# Reading a nanobody interface with a GNAT family N-acetyltransferase

A serine at the start of a helix offers a binder both its backbone and its hydroxyl for hydrogen bonding. It belongs to our target, a GNAT family N-acetyltransferase from Vibrionales, and shares its site with a strand of alternating acidic and aromatic residues. The structures here are generated by modelling, and every effect on binding is predicted from them, not measured.

Target sequence, possibly a single domain: MLKIKIDLHKEEISWVTEIRQLNSDILHRHILPKLQHHSYLIDFEFNERESIGTIVSGNGNTLGHFTLL

Starting nanobody: QVQLVETGGGLVQPGGSLRLSCAASGFYFGIHHMGWARQVPGKGLEWVSYISSAGNPYYQSSVKGRFTISRDNAKSTVYLQMNSLKPEDTAVYYCARIRAGPSPEEIVNAAAYWGQGTQVTVSS

Backbone model:
Amino acid sequence: MLKIKIDLHKEEISWVTEIRQLNSDILHRHILPKLQHHSYLIDFEFNERESIGTIVSGNGNTLGHFTLL
Amino acid sequence: QVQLVETGGGLVQPGGSLRLSCAASGFYFGIHHMGWARQVPGKGLEWVSYISSAGNPYYQSSVKGRFTISRDNAKSTVYLQMNSLKPEDTAVYYCARIRAGPSPEEIVNAAAYWGQGTQVTVSS
Repeated sequence: MLKIKIDLHKEEISWVTEIRQLNSDILHRHILPKLQHHSYLIDFEFNERESIGTIVSGNGNTLGHFTLL
Repeated sequence: QVQLVETGGGLVQPGGSLRLSCAASGFYFGIHHMGWARQVPGKGLEWVSYISSAGNPYYQSSVKGRFTISRDNAKSTVYLQMNSLKPEDTAVYYCARIRAGPSPEEIVNAAAYWGQGTQVTVSS
């Protein structure tokens, strides 16, 4: 199990959760219910070296971050 | 920068086979859904196949049973094995990186990045 911290900027929330692997489907499942839009397509970027990822909107705007703990 | 480079297109007779490859770079490949779409000249893009980040494949009904999508995360590469090719499969085939979204059949609308395409021509 991997432990990740997720920070959503506009919603002003942070939480820690456990996931079996780092993939966009699992990330999406944890993040979508806490976003203010229900049909919002999101994308992810991950910097493996820093263990930090970015949550990105369809328009390219940063929605938040996630970190491998 | 994100790059997707398709190869493996060409001219083939009906009933023939081709294998397309999409080499990906500039991003952490293993967390992303990937897919193939095609464009027939003078028409819009239509989805062909999609493979989830977990490796689960999905196919448009017209290619199911003839095409096989796969991925090799170690090589950052997506493949499309195309068998029993028909003239109606003639198109430019594009590889895409697909956003996580509400519906897999909306691959064309969910694509974040596209390759440059590779031509597949099925003709006698």

Numbering runs sequentially along each chain. In the binder's CDR1, I31 and H33 hydrogen-bond to that serine, target S24, while H32 bonds to the backbone of target F44. In CDR3, R97 forms salt bridges with target D43 and E45. Each round is compared with the current lead, the best design so far, beginning with this one.

## Round 1: N109->P

Binder N109, in CDR3, only grazes target L41. What happens when a rigid proline takes its place?

The variant scores level with the current lead, and the change is not kept. P109 has no lasting contact with the target, so there is probably little at stake here.

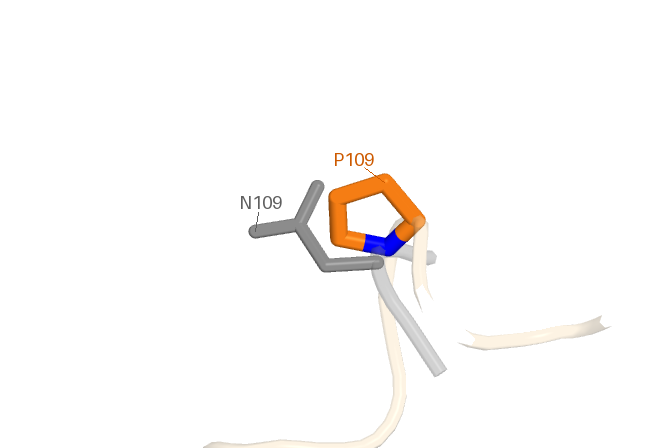
N109->P, with the old binder laid onto the new pose, the old side chain gray and the new orange; target residues, blue in close-ups, are too distant to be drawn. These views use one predicted model apiece and draw its polar contacts as dashes; the discussion ignores those that don't recur across predictions.

## Round 2: S53->L

In CDR2, binder S53 rests against target N23. How does a larger, hydrophobic leucine fare?

It scores below the current lead, and serine stays. The model cannot place the binder reliably, perhaps because leucine is too bulky or too greasy for this polar spot.

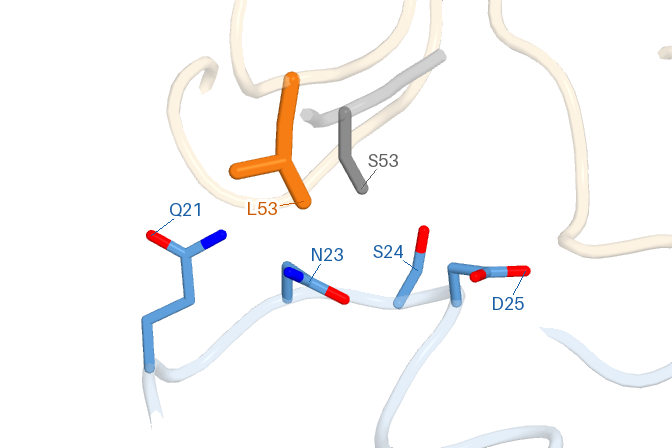
S53->L with target Q21, N23, S24 and D25.

## Round 3: Y28->H

Binder Y28, in CDR1, lies against target F46 and E48. What comes of trading its ring for histidine's?

Histidine scores below tyrosine and is set aside. No dependable pose emerges, but a smaller, more polar ring plausibly covers target F46 less well.

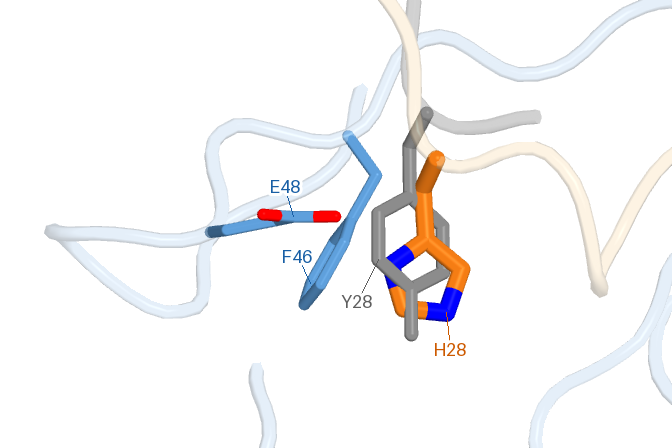
Y28->H with target F46 and E48.

## Round 4: I31->Y

Binder I31 nestles against target L22 and N23 while its backbone hydrogen-bonds to target S24. What does an aromatic side chain do here?

This design scores below the current lead, so I31 remains. With the pose uncertain, we can only infer that the large ring disturbs the close approach those backbone bonds require.

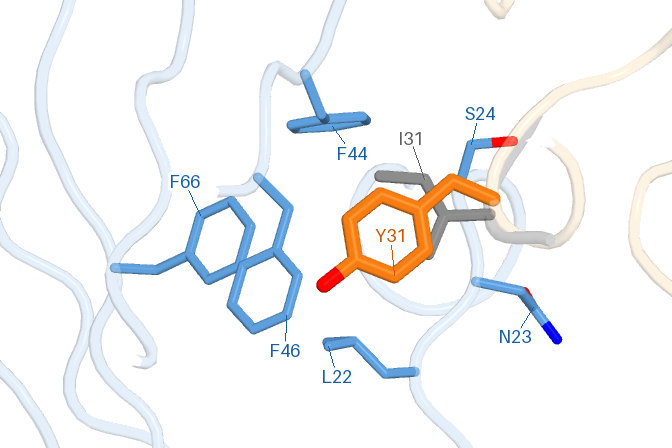
I31->Y with target L22, N23, S24, F44, F46 and F66.

## Round 5: I31->S

And if the same isoleucine, against target L22 and N23, shrinks to serine?

Serine also scores below the current lead and is dropped, again without a trustworthy pose. Since both a larger and a smaller residue lose ground, the site seems to suit isoleucine's shape and hydrophobicity.

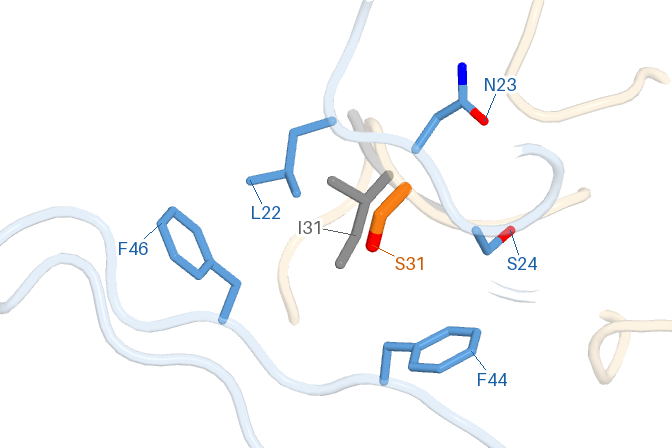
I31->S with target L22, N23, S24, F44 and F46.

## Round 6: H33->D

Binder H33 hydrogen-bonds to target S24 and leans on target D25. What would you expect from aspartate?

It scores above histidine, and this design becomes the current lead. Yet D33 loses the hydrogen bond and puts a negative charge near target D25, which should be repulsive. The contacts do not explain the gain.

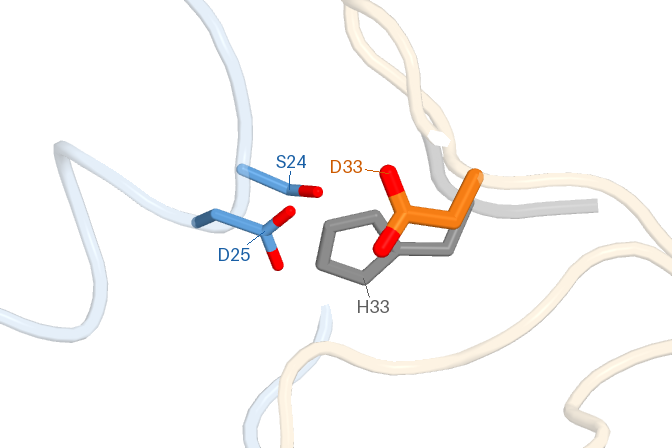
H33->D with target S24 and D25.

## Round 7: Y28->V/G101->P

Binder Y28 covers target F46 and E48, while G101 in CDR3 brushes target H28, Y40 and L41. How do valine and proline do together?

The pair scores below the current lead, and neither is kept. The binder's placement is unresolved. Losing the ring could cost packing and proline could distort the loop, but this round cannot separate the two.

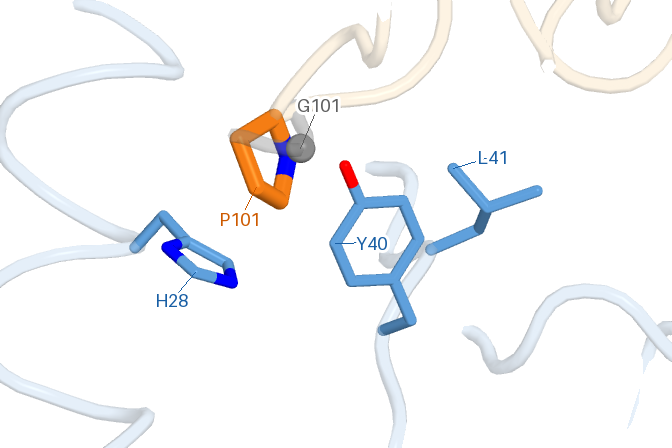
G101->P with target H28, Y40 and L41.

## Round 8: R99->K

In the current lead, CDR3 residue R99 runs along target L41, I42, D43 and G58, hydrogen-bonding to the backbone of G58. Does it matter which side chain carries the positive charge?

Lysine scores about the same, so arginine stays. K99 retains the contact with target D43 and the bond to G58, which may be enough.

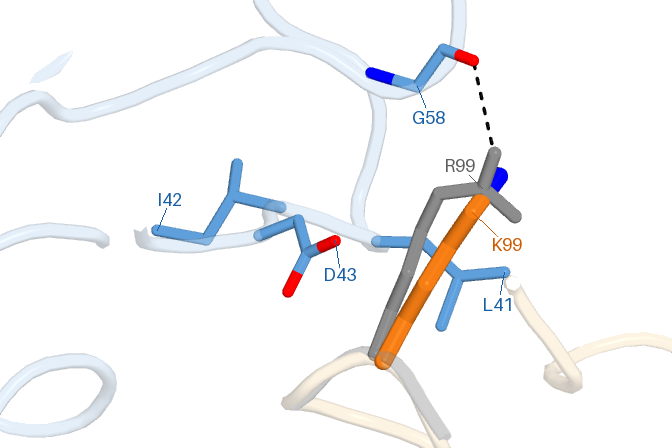
R99->K with target L41, I42, D43 and G58.

## Round 9: A112->D

Binder A112, in CDR3, just reaches target D43. What follows if it becomes aspartate?

The result scores below the current lead, and alanine is retained. No reliable pose is available. Repulsion from target D43 is a reasonable guess, though round 6 warns against judging by charge alone.

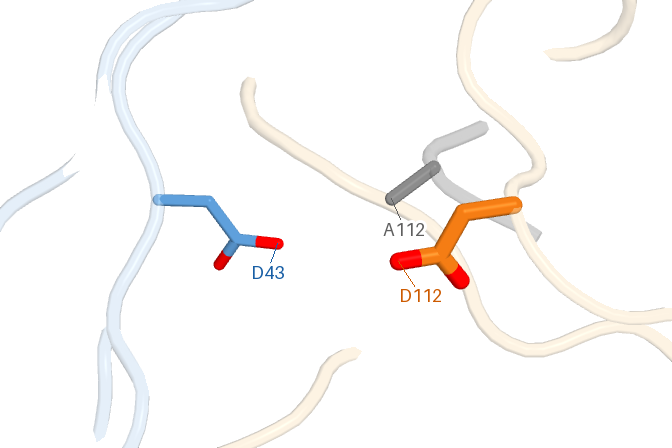
A112->D with target D43.

## Round 10: S52->R/E106->D

Binder S52, in CDR2, scarcely meets target D25, while E106, in CDR3, lies against target Y40 and hydrogen-bonds to it. Where does lengthening one side chain and shortening the other leave us?

The combination scores above the current lead, and both changes carry forward. R52 forms a salt bridge with target D25, whereas D106 has no persistent target contact. The bridge is a plausible source of the gain, but neither change is tested alone.

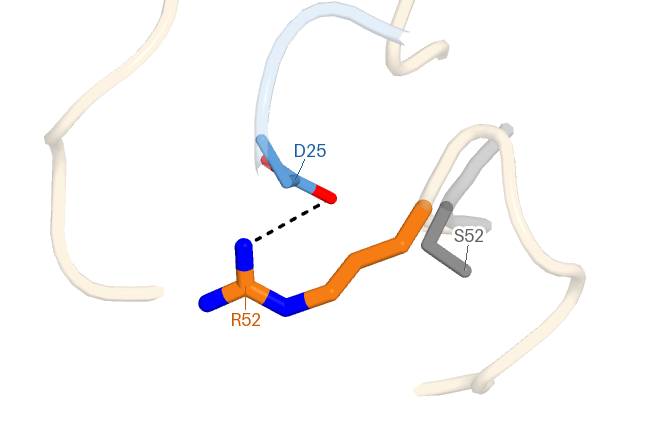
S52->R with target D25.

## Round 11: R99->K

Binder R99 now lies against target L41, D43 and G58. How does lysine compare in this new setting?

Once more the two score alike, and R99 remains. K99 touches target L41 and D43 and bonds to the backbone of G58, suggesting that either long, positive side chain can serve.

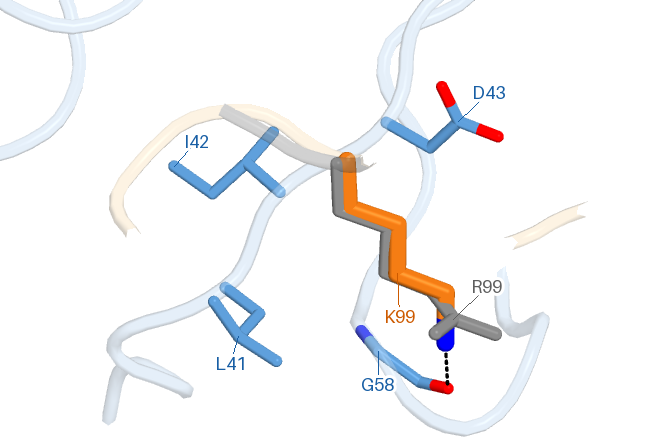
R99->K with target L41, I42, D43 and G58.

## Round 12: A100->H/P102->Y

In CDR3, binder A100 sits against target S24 and H28 and shares a backbone hydrogen bond with target I42. Binder P102 rests on target L41. What do two aromatic rings bring?

This variant scores far below the current lead and is discarded. The model finds no convincing arrangement. Crowding near the backbone bond is one possibility, although either change could be responsible.

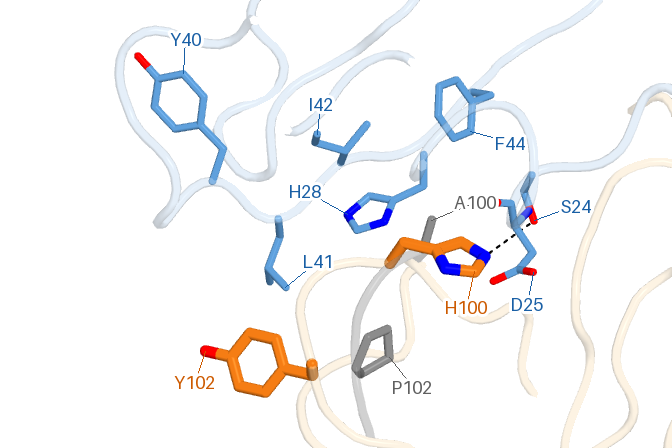
A100->H/P102->Y with target S24, D25, H28, Y40, L41, I42 and F44.

## Round 13: A110->D

Binder A110, in CDR3, makes glancing contact with target L41. How does aspartate fare beside this neighbour?

It scores below alanine, which stays. D110 does press against target L41, but a carboxylate beside a leucine probably gives up some hydration without gaining a polar partner.

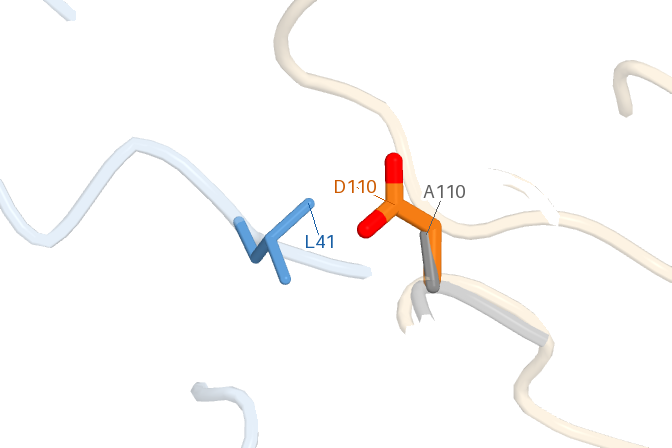
A110->D with target L41.

## Round 14: P102->G

Binder P102 sets its ring against target L41. What happens with glycine, which has no side chain?

Glycine scores far above proline, making this the current lead. G102 hardly reaches target L41, so its contacts do not account for the gain. A freer backbone may let CDR3 settle more comfortably on the target.

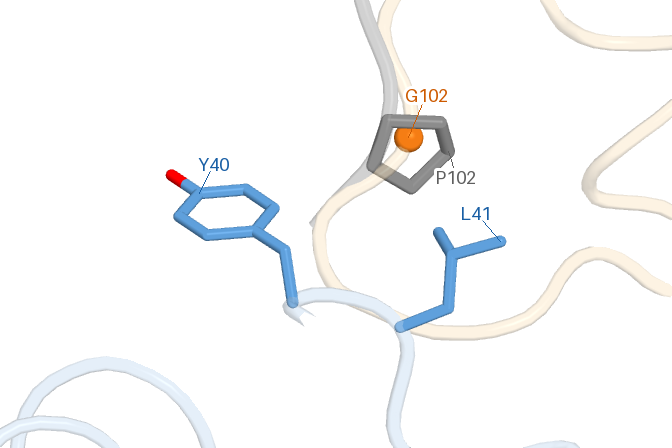
P102->G with target Y40 and L41.

## Round 15: Y28->F

Binder Y28 still lies against target F46 and E48. What is the effect of removing only its hydroxyl?

The design scores on a par with the current lead, and tyrosine is kept. F28 touches the same residues, suggesting that the ring does the work.

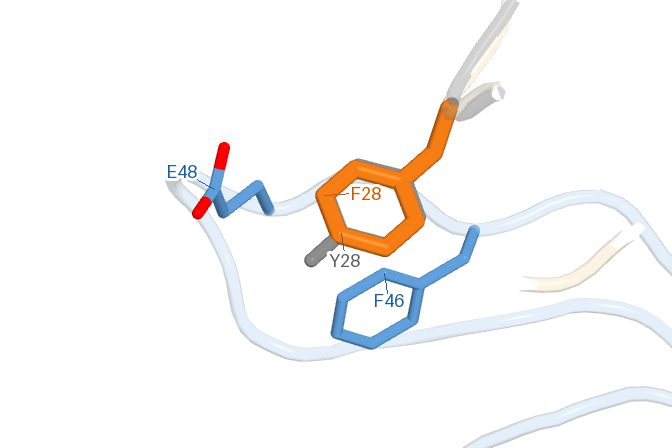
Y28->F with target F46 and E48.

## Round 16: D33->K/R99->Q

Binder D33 sits near the like charge of target D25, and binder R99 lies along target L41 and D43. What if the first charge is reversed and the second removed?

The pair scores far below the current lead, and neither change is adopted. The binder takes a different pose, with K33 forming a salt bridge to target E45 and Q99 holding no stable contact. The rearranged charges may favor a poorer fit overall, but we cannot assign the loss to either change.

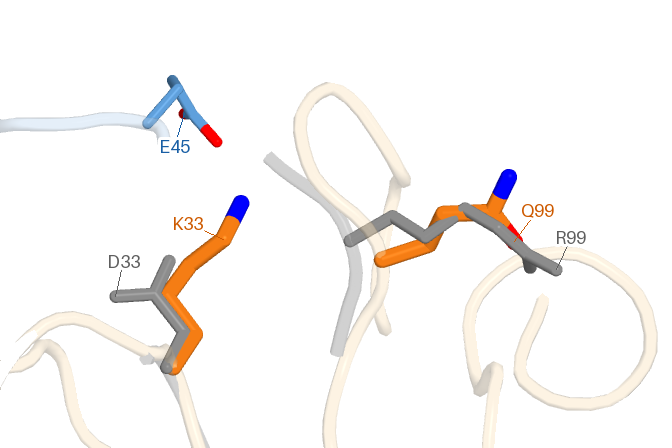
D33->K/R99->Q with target E45, the old binder laid onto the new pose.

## What the target asks of a binder

The best design of the series comes from round 14 and carries H33->D/S52->R/P102->G/E106->D. It scores far above the start, and its interface is predicted with moderate confidence.

Final nanobody: QVQLVETGGGLVQPGGSLRLSCAASGFYFGIHDMGWARQVPGKGLEWVSYIRSAGNPYYQSSVKGRFTISRDNAKSTVYLQMNSLKPEDTAVYYCARIRAGGSPEDIVNAAAYWGQGTQVTVSS

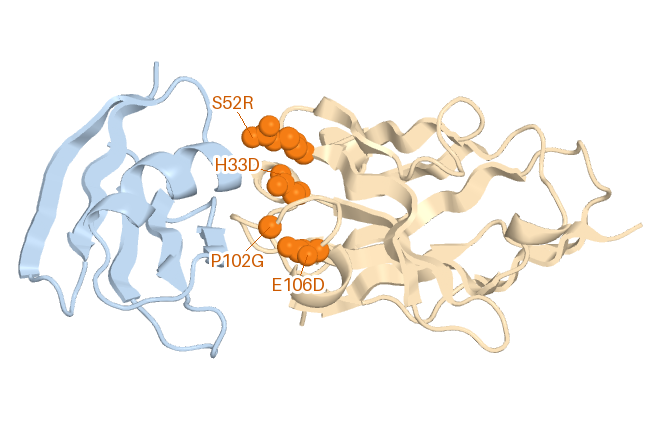
The final complex, with the target pale blue, the binder pale orange and side chains that differ from the start shown as orange spheres.

Around the target's helix, the predictions favor isoleucine at binder position 31, with its backbone bonded to target S24, and a small polar serine at 53 against target N23. They also favor aspartate over histidine at 33, for reasons the contacts leave open. Arginine at 52 pairs with target D25, though its predicted benefit is seen only alongside D106.

Along the strand, they favor tyrosine or phenylalanine at binder position 28, against target F46, and arginine or lysine at 99, beside target D43. Binder R97 bridges to target D43 and E45, and binder H32 bonds to the backbone of target F44, although neither is varied. Further along CDR3, the preferred residues are small: alanine at 100, with its backbone bond to target I42, glycine at 102, and alanine at 110 and 112.

The predictions argue against aspartate at binder positions 110 and 112, leucine at 53, histidine at 28, tyrosine or serine at 31, and large rings at 100 and 102 together. They also caution against judging a design by one new salt bridge without checking that the rest of the pose holds.